Engineer: The target is the protein with UniProt accession Q9C0Y8: MSASHPGILHEYTERLVAFELVGKSNVTLTSNVTRSLLLFVGGLGDGLLTVPYVQELVNPLDEIGWSIVQVQTQSSYIGWGTGSLKRDDEDLHKAVDYFLHIGGADFSTRKIVLMGHSTGSQNVLYYLTQSILPNYLIAGIAQAPVSDREAAYQFNGKEKTKELVDWVKAEYLDKGLGNDVLPRSKVENFFGEVPTSANRCIDLTDVRGNDDFFSSDLSADDFAKTFGNLKEISGSTAHSQLILLMSERDEFVSPSTDKAQLLNRFRESIRPTTSNSSLSGIIPGATHNVGPKSSPEALKWLINQLITALRSFIDQ

The starting nanobody, numbered sequentially along its chain, is: EVQLVESGGGLVQPGGSLRLSCAASGFTFSTYVMAWYRQAPGKGRELVAKISSNGTTYYADSVKGRFTISRDNAKNTLYLQMNSLRPEDTAVYYCARGVFTMQRGTEYDYWGQGTLVTVSS

Computed backbone of the complex, before any changes:
Amino acid sequence: MSASHPGILHEYTERLVAFELVGKSNVTLTSNVTRSLLLFVGGLGDGLLTVPYVQELVNPLDEIGWSIVQVQTQSSYIGWGTGSLKRDDEDLHKAVDYFLHIGGADFSTRKIVLMGHSTGSQNVLYYLTQSILPNYLIAGIAQAPVSDREAAYQFNGKEKTKELVDWVKAEYLDKGLGNDVLPRSKVENFFGEVPTSANRCIDLTDVRGNDDFFSSDLSADDFAKTFGNLKEISGSTAHSQLILLMSERDEFVSPSTDKAQLLNRFRESIRPTTSNSSLSGIIPGATHNVGPKSSPEALKWLINQLITALRSFIDQ
Amino acid sequence: EVQLVESGGGLVQPGGSLRLSCAASGFTFSTYVMAWYRQAPGKGRELVAKISSNGTTYYADSVKGRFTISRDNAKNTLYLQMNSLRPEDTAVYYCARGVFTMQRGTEYDYWGQGTLVTVSS
């Protein structure tokens, strides 16, 4: 369905953009320093306007003085196949730095929340664990923190996934060809038509690959290295919050996975413990991207959780 | 050439049973997601059930507990066992081949011609 969406296209670094959607107030991050933002990063194959609930957040957030901003990274659309979490993190730091400096912003007038959908959730967790956070970045939100490896197991089989991983290691990684694009015929049942490097394939599909944060068969020690390693906020007395929002009817999650138990395992691993938000939960009736096949209550629930969180950050 | 040929449709009374089959050829059957869709007169096509390459199943709420999807990879055949049939199950039933990708989930690229199921008293 075609439509036009009013907003501002920010070039936050050379040839990379972020789209700030404009709500009914017509207030933007460039027009008023007293305005905060939810910086949104999608999953594999996502780009601007591809995650359906983002447009529905515009006016609810606008009513409380927040802009929703969709970030395009080098990994947007088909670019992810030759990328990495590290490259994504570099792009996101450039985007955060840009928004810290426009409109005369400072911590008293602008706060930043980083939100990710699907593999964007790995981007959020990675961002929060790599270096001391800027004092404007007060929370991360991970919607549908799904294991890519366990999705591959569900749909292609554990043994076939292991065979691919072993083959990629032997034919590419062991030969120093990690950046080479894999033959489409070997990976089309995992990645379709998207050109995918040997390294990217391993990141997504190998046990403890670089993206493998959310698999249910990981140990408490594995979670301690990620969820247990959230970095401090520079120049602030508060720690960044981590909010985890699973979709109840997520089609990428095996029916055998106990989502409530898995969520509890993630949350129990969060350090510092003050970063473990009570707003984490399971979105009732929601599909992976909270799309049209979700129950009508799913989107309302998501909006209410986000508004509750964002209002609490205004008072800081 | 990818081909999907459905069979087993027919007329049945409410409460009855039917078993649909879909013979697949022209591809490595065992590696694909397979699904049954149906289209009632005057309505859009809807998912009935799907089964992954490793046997994981999904059912629409309207058929859960009454229908069973299965596959025989040795025979390249997809099945739908339909029990406790109701008049609202009347539709043309289609076999579909799906490709799973991590970025888009399951997308269906080949479809059979369909087989008619009529549930009528």
């Amino acid at each position: 369905m075609s439509a036009s969406h009013p907003g501002i296209l920010h070039e936050y670094t050379e040839r990379l953009v972020a789209f700030e959607l404009v709500g009914k107030s017509n207030v933007t991050l460039t027009s008023n320093v007293t305005r905060s933002l939810l910086l949104f990063v999608g999953g594999l194959g996502d780009g601007l306007l591809t995650v359906p609930y983002v447009q529905e957040l515009v006016n609810p957030l606008d009513e409380i003085g927040w802009s929703i901003v969709q970030v395009q990274t080098q990994s947007s659309y088909i670019g992810w196949g030759t990328g990495s979490l590290k490259r994504d993190d570099e792009d996101l730091h450039k985007a955060v730095d840009y928004f810290l400096h426009i409109g005369g912003a400072d911590f008293s007038t602008r706060k930043i929340v980083l939100m990710g959908h699907s593999t964007g959730s790995q981007n959020v967790l990675y961002y929060l664990t790599q270096s001391i956070l800027p004092n404007y970045l007060i929370a991360g939100i991970a919607q549908a923190p799904v294991s890519d490896r366990e999705a591959a197991y569900q749909f292609n089989g554990k043994e076939k996934t292991k065979e691919l991983v072993d083959w990629v290691k032997a034919e590419y990684l062991d030969k120093g060809l990690g950046n080479d694009v894999l033959p489409r015929s070997k990976v089309e049942n995992f990645f379709g038509e998207v050109p995918t490097s040997a390294n990217r394939c391993i990141d997504l599909t190998d046990v403890r690959g670089n993206d493998d944060f959310f698999s249910s068969d990981l140990s408490a020690d594995d979670f301690a290295k990620t969820f247990g390693n959230l970095k401090e906020i520079s120049g602030s007395t508060a720690h960044s919050q981590l909010i985890l929002l699973m979709s109840e009817r997520d089609e990428f999650v095996s029916p055998s996975t106990d989502k409530a138990q898995l969520l509890n395992r993630f949350r129990e691993s969060i350090r510092p413990t003050t970063s473990n938000s009570s707003l984490s939960g399971i979105i009732p009736g929601a599909t992976h991207n909270v799309g049209p096949k979700s129950s009508p209550e799913a989107l309302k629930w998501l909006i209410n959780q986000l508004i509750t969180a964002l209002r609490s950050f205004i008072d800081q | 050439e990818v081909q999907l040929v459905e069979s087993g449709g027919g007329l049945v009374q409410p409460g009855g049973s039917l078993r649909l089959s879909c013979a697949a050829s022209g591809f490595t059957f065992s590696t694909y997601v397979m699904a049954w869709y149906r289209q009632a007169p005057g309505k859009g096509r809807e998912l009935v059930a799907k089964i992954s390459s490793n046997g994981t199943t999904y059912y629409a709420d309207s058929v859960k507990g009454r229908f069973t999807i299965s596959r025989d990879n040795a025979k390249n055949t997809l099945y739908l066992q339909m029990n406790s049939l109701r008049p609202e199950d009347t539709a043309v039933y289609y076999c579909a081949r799906g490709v799973f990708t991590m970025q888009r989930g399951t997308e269906y690229d080949y479809w059979g011609q369909g087989t008619l199921v009529t549930v009528s008293s």

Analyst: All structures and binding outcomes here are computed predictions, not measurements.

Engineer: What do the nanobody mutations N54T in CDR2 and M102W in CDR3 do?

Analyst: They are expected to reduce affinity, so the start remains the baseline. N54 originally rests against target G157, while M102 fits among target D148, F191 and T205. The variant cannot be placed reliably, leaving its contacts unknown.

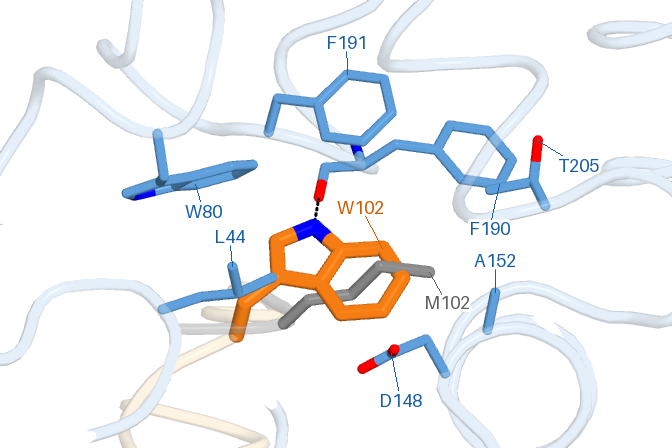
M102W near target D148, F191 and T205, with the old side chain gray, the new one orange and target residues blue. Throughout, dashed lines are the polar contacts of just the one model drawn; the discussion ignores those that don't recur across predictions.

Engineer: How about M102L, with T56E in CDR2?

Analyst: That pair is predicted to bind better and becomes the baseline. L102 keeps the backbone hydrogen bond to target F190 and trades target T205 for A152, while E56 brushes target Q154 and S254. Leucine may suit this partly hydrophobic site, but neither mutation is isolated.

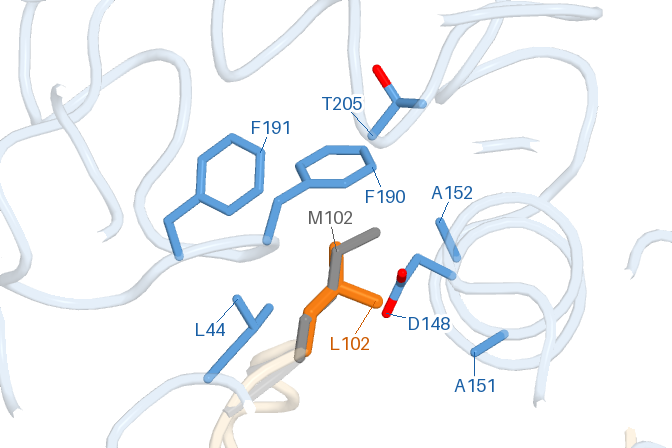
M102L among target D148, A152, F190 and F191.

Engineer: And L102W alone?

Analyst: Predicted binding is far worse. Leucine nestles against target D148, A152 and F191, whereas tryptophan yields no dependable placement. Its double ring is probably too bulky here.

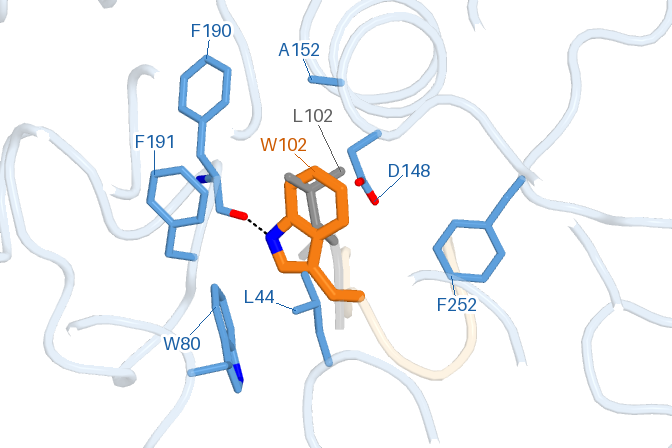
L102W beside target D148, A152 and F191.

Engineer: What about reverting with E56T and adding F100L in CDR3?

Analyst: Together they are expected to hurt greatly, and the binding arrangement becomes uncertain. F100 lies against A151 and F155 on a target helix, so losing its ring may matter, though the reversion could contribute.

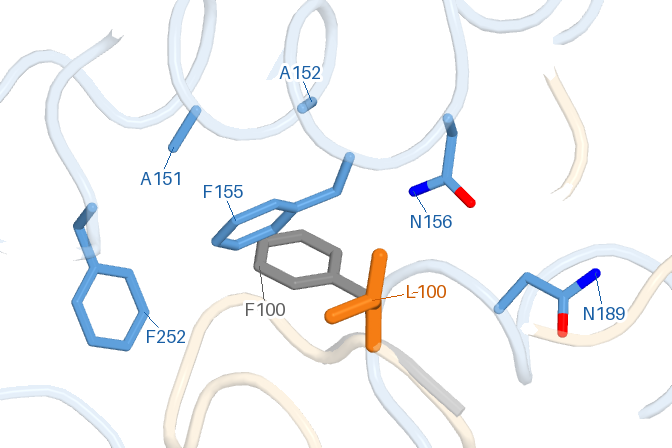
F100L near target A151, F155 and F252.

Engineer: What happens with T101Y and G105N, both in CDR3?

Analyst: Expected affinity falls sharply. In the baseline, T101 meets target loop residues F190 and F191, and G105 grazes target F252. Larger side chains might crowd these spots, but there is no trustworthy complex to show it.

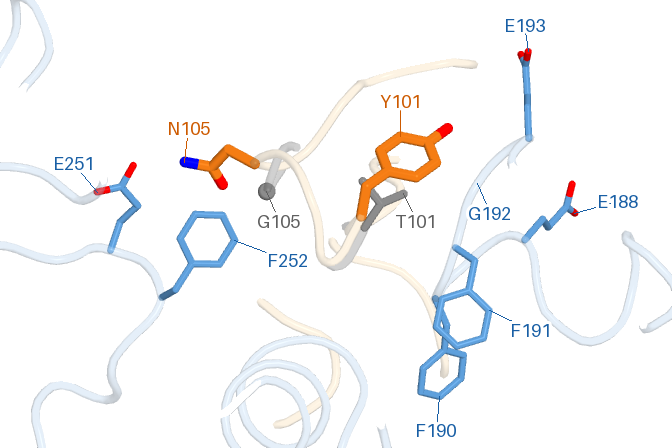
T101Y and G105N near target F190, F191 and F252.

Engineer: Does T31Y in CDR1 change anything?

Analyst: Predicted binding is about the same, so the baseline stands. T31 only skims target N189, while Y31 makes a hydrogen bond to it involving the backbone. Binder S30 also bonds to target K160, without evident benefit.

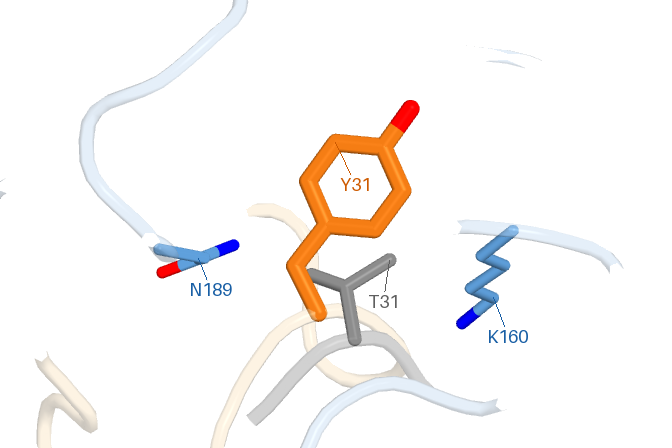
T31Y beside target K160 and N189.

Engineer: Suppose T31Y comes with T101F?

Analyst: Expected affinity is essentially unchanged, and neither is kept. Y31 now leans on target K160, and position 101 shifts from target F190 and F191 to N189 and G192. An aromatic ring seems tolerable there when it finds other partners.

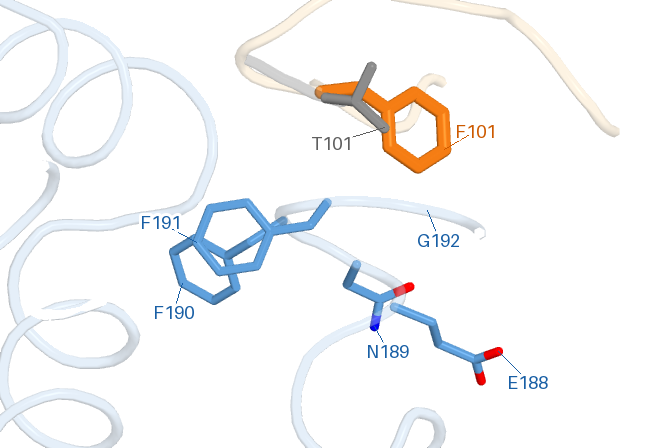
T101F along target N189, F190, F191 and G192.

Engineer: What about T31D with N54G?

Analyst: This variant is expected to enhance affinity, and both mutations enter the baseline. D31 forms a salt bridge with target K160. G54 gives up asparagine's packing against target G157 for faint contacts, and binder E56 gains a hydrogen bond to target S254. Charge pairing is a plausible cause, though glycine's flexibility may contribute.

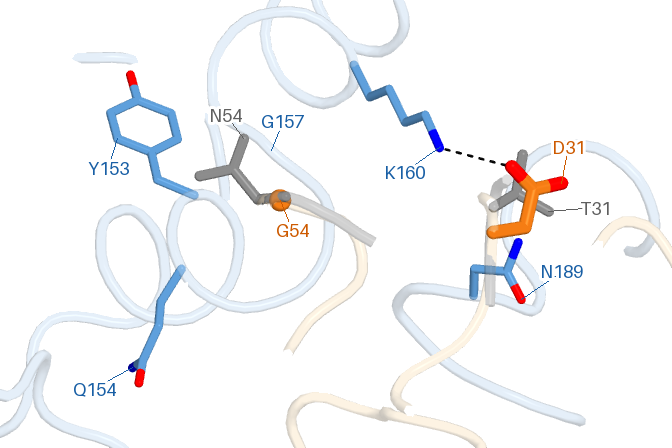
N54G and T31D near target Q154, G157 and K160.

Engineer: How do K50H in CDR2 and Q103L in CDR3 fare?

Analyst: They are predicted to bind worse. K50's marginal contacts with target F155 and E251 disappear. L103 still sits against target L44 and W80, but lacks glutamine's hydrogen bond to the target F191 backbone. Either loss could be responsible.

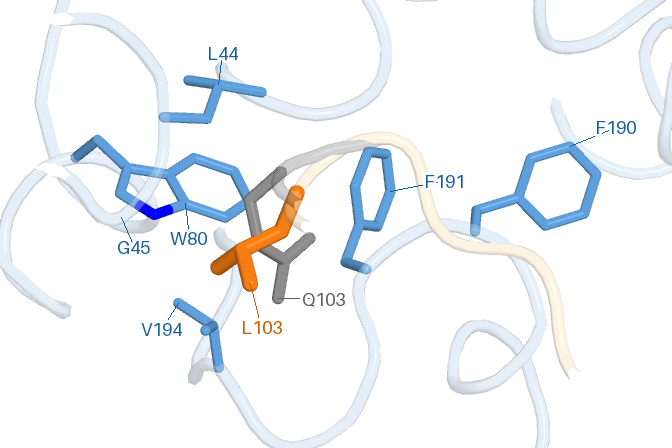
Q103L among target L44, G45, W80 and F191.

Engineer: And Q103L paired with G105F?

Analyst: That is expected to reduce affinity severely, with no reliable binding geometry. Leucine cannot make Q103's side-chain hydrogen bond, and a ring replacing G105 might collide with target F252. Both explanations are inferences.

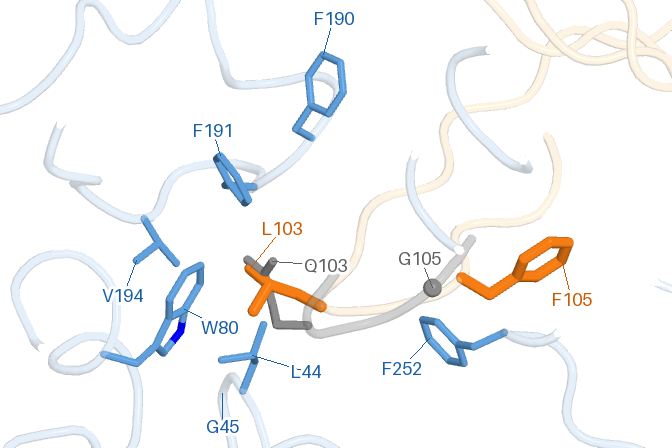
Q103L and G105F near target L44, W80 and F252.

Engineer: What comes of K50W with T101S?

Analyst: The pair is expected to help and joins the baseline. W50 lies against target Q154 and F155, offering a broad aromatic face where lysine hardly made contact. S101 keeps target F191 but loses F190, and binder Q103 moves its hydrogen bond from target F191 to W80. The credit cannot be divided between the mutations.

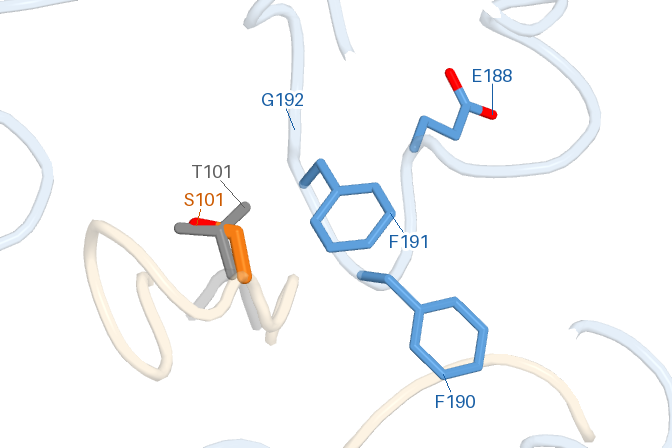
T101S beside target F190 and F191.

Engineer: What does E56L do alone?

Analyst: It is predicted to bind worse. Leucine contacts target Q154, S254 and P255, but cannot reproduce glutamate's hydrogen bond to S254. That polar link seems worth more than the added packing, even with new CDR1 contacts elsewhere.

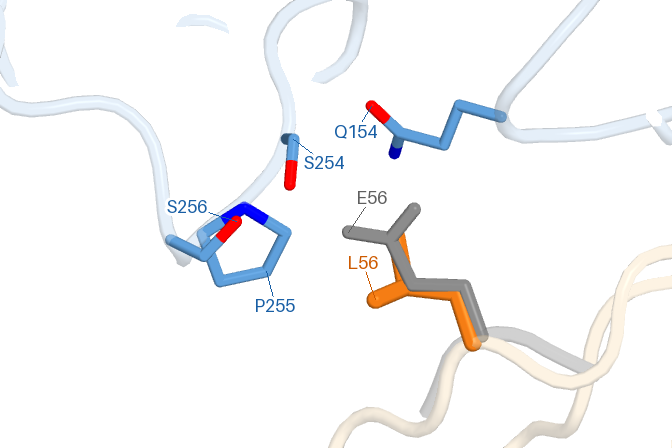
E56L near target Q154, S254 and P255.

Engineer: How about W50E with S101E?

Analyst: A large drop in affinity is expected. E50 scarcely reaches target F155, giving up tryptophan's packing, while E101 puts a charge against target F191 and G192. Binder S53 and E56 also lose their hydrogen bonds to the target. Carboxylates probably suit these aromatic surfaces poorly, though their effects are not separated.

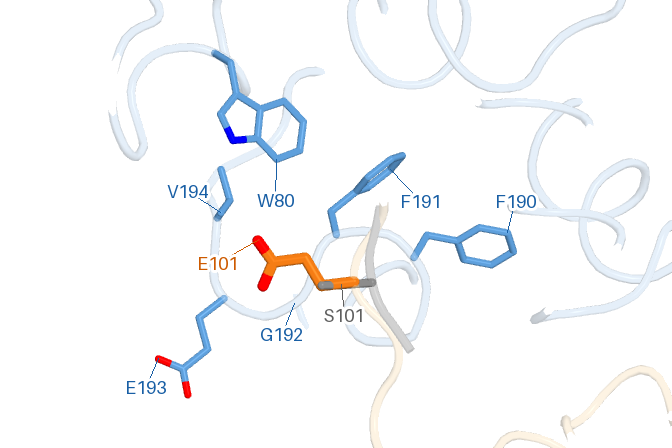
S101E beside target F191, G192 and E193.

Engineer: And S52E in CDR2?

Analyst: It is expected to hurt badly. S52 tucks against target F155 and hydrogen bonds to the target Q154 backbone. Glutamate touches both residues but loses that bond, and the bonds from binder S53 to target F155 and binder E56 to target S254 go too. The longer, charged side chain likely displaces CDR2.

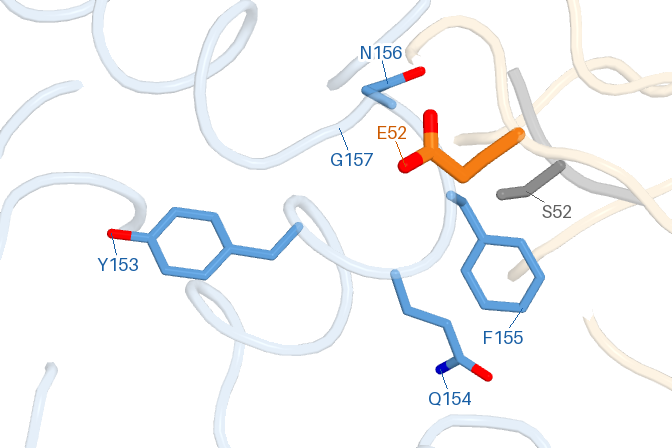
S52E next to target Q154 and F155.

Engineer: Which variant is best overall?

Analyst: The one carrying T31D, K50W, N54G, T56E, T101S and M102L is predicted to bind far better than the start, with a confidently modelled interface: EVQLVESGGGLVQPGGSLRLSCAASGFTFSDYVMAWYRQAPGKGRELVAWISSGGETYYADSVKGRFTISRDNAKNTLYLQMNSLRPEDTAVYYCARGVFSLQRGTEYDYWGQGTLVTVSS

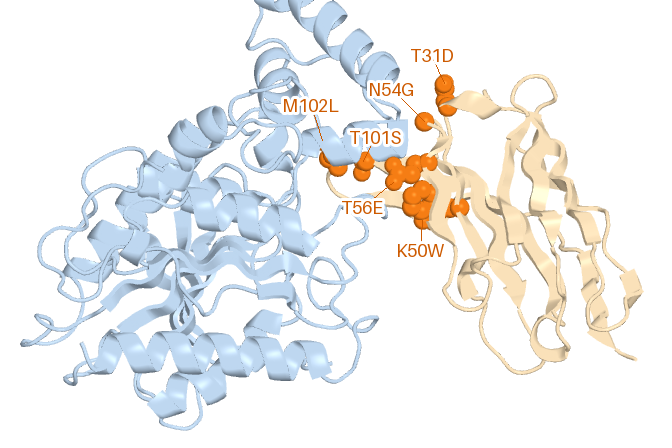
The final complex, with the target pale blue, the binder pale orange and side chains that differ from the start as orange spheres.

Engineer: So what does this target want from a binder?

Analyst: The predictions favor close packing around target F155 and F191, supported by hydrogen bonds. Binder W50 and F100 bring aromatic rings to target F155, while small, polar S52 and the backbone of S53 bond to the same helix. Around target F191, they favor a medium-sized hydrophobic residue at binder position 102, with serine at the more tolerant 101.

Polar partners complete the interface: binder D31 for target K160, binder E56 for target S254, and binder Q103 for target W80.

The clearest things to avoid, from single mutations, are tryptophan at 102, glutamate at 52 and leucine at 56. Paired mutations also argue, less decisively, against leucine at 100 or 103, glutamates at 50 and 101, and enlarging G105.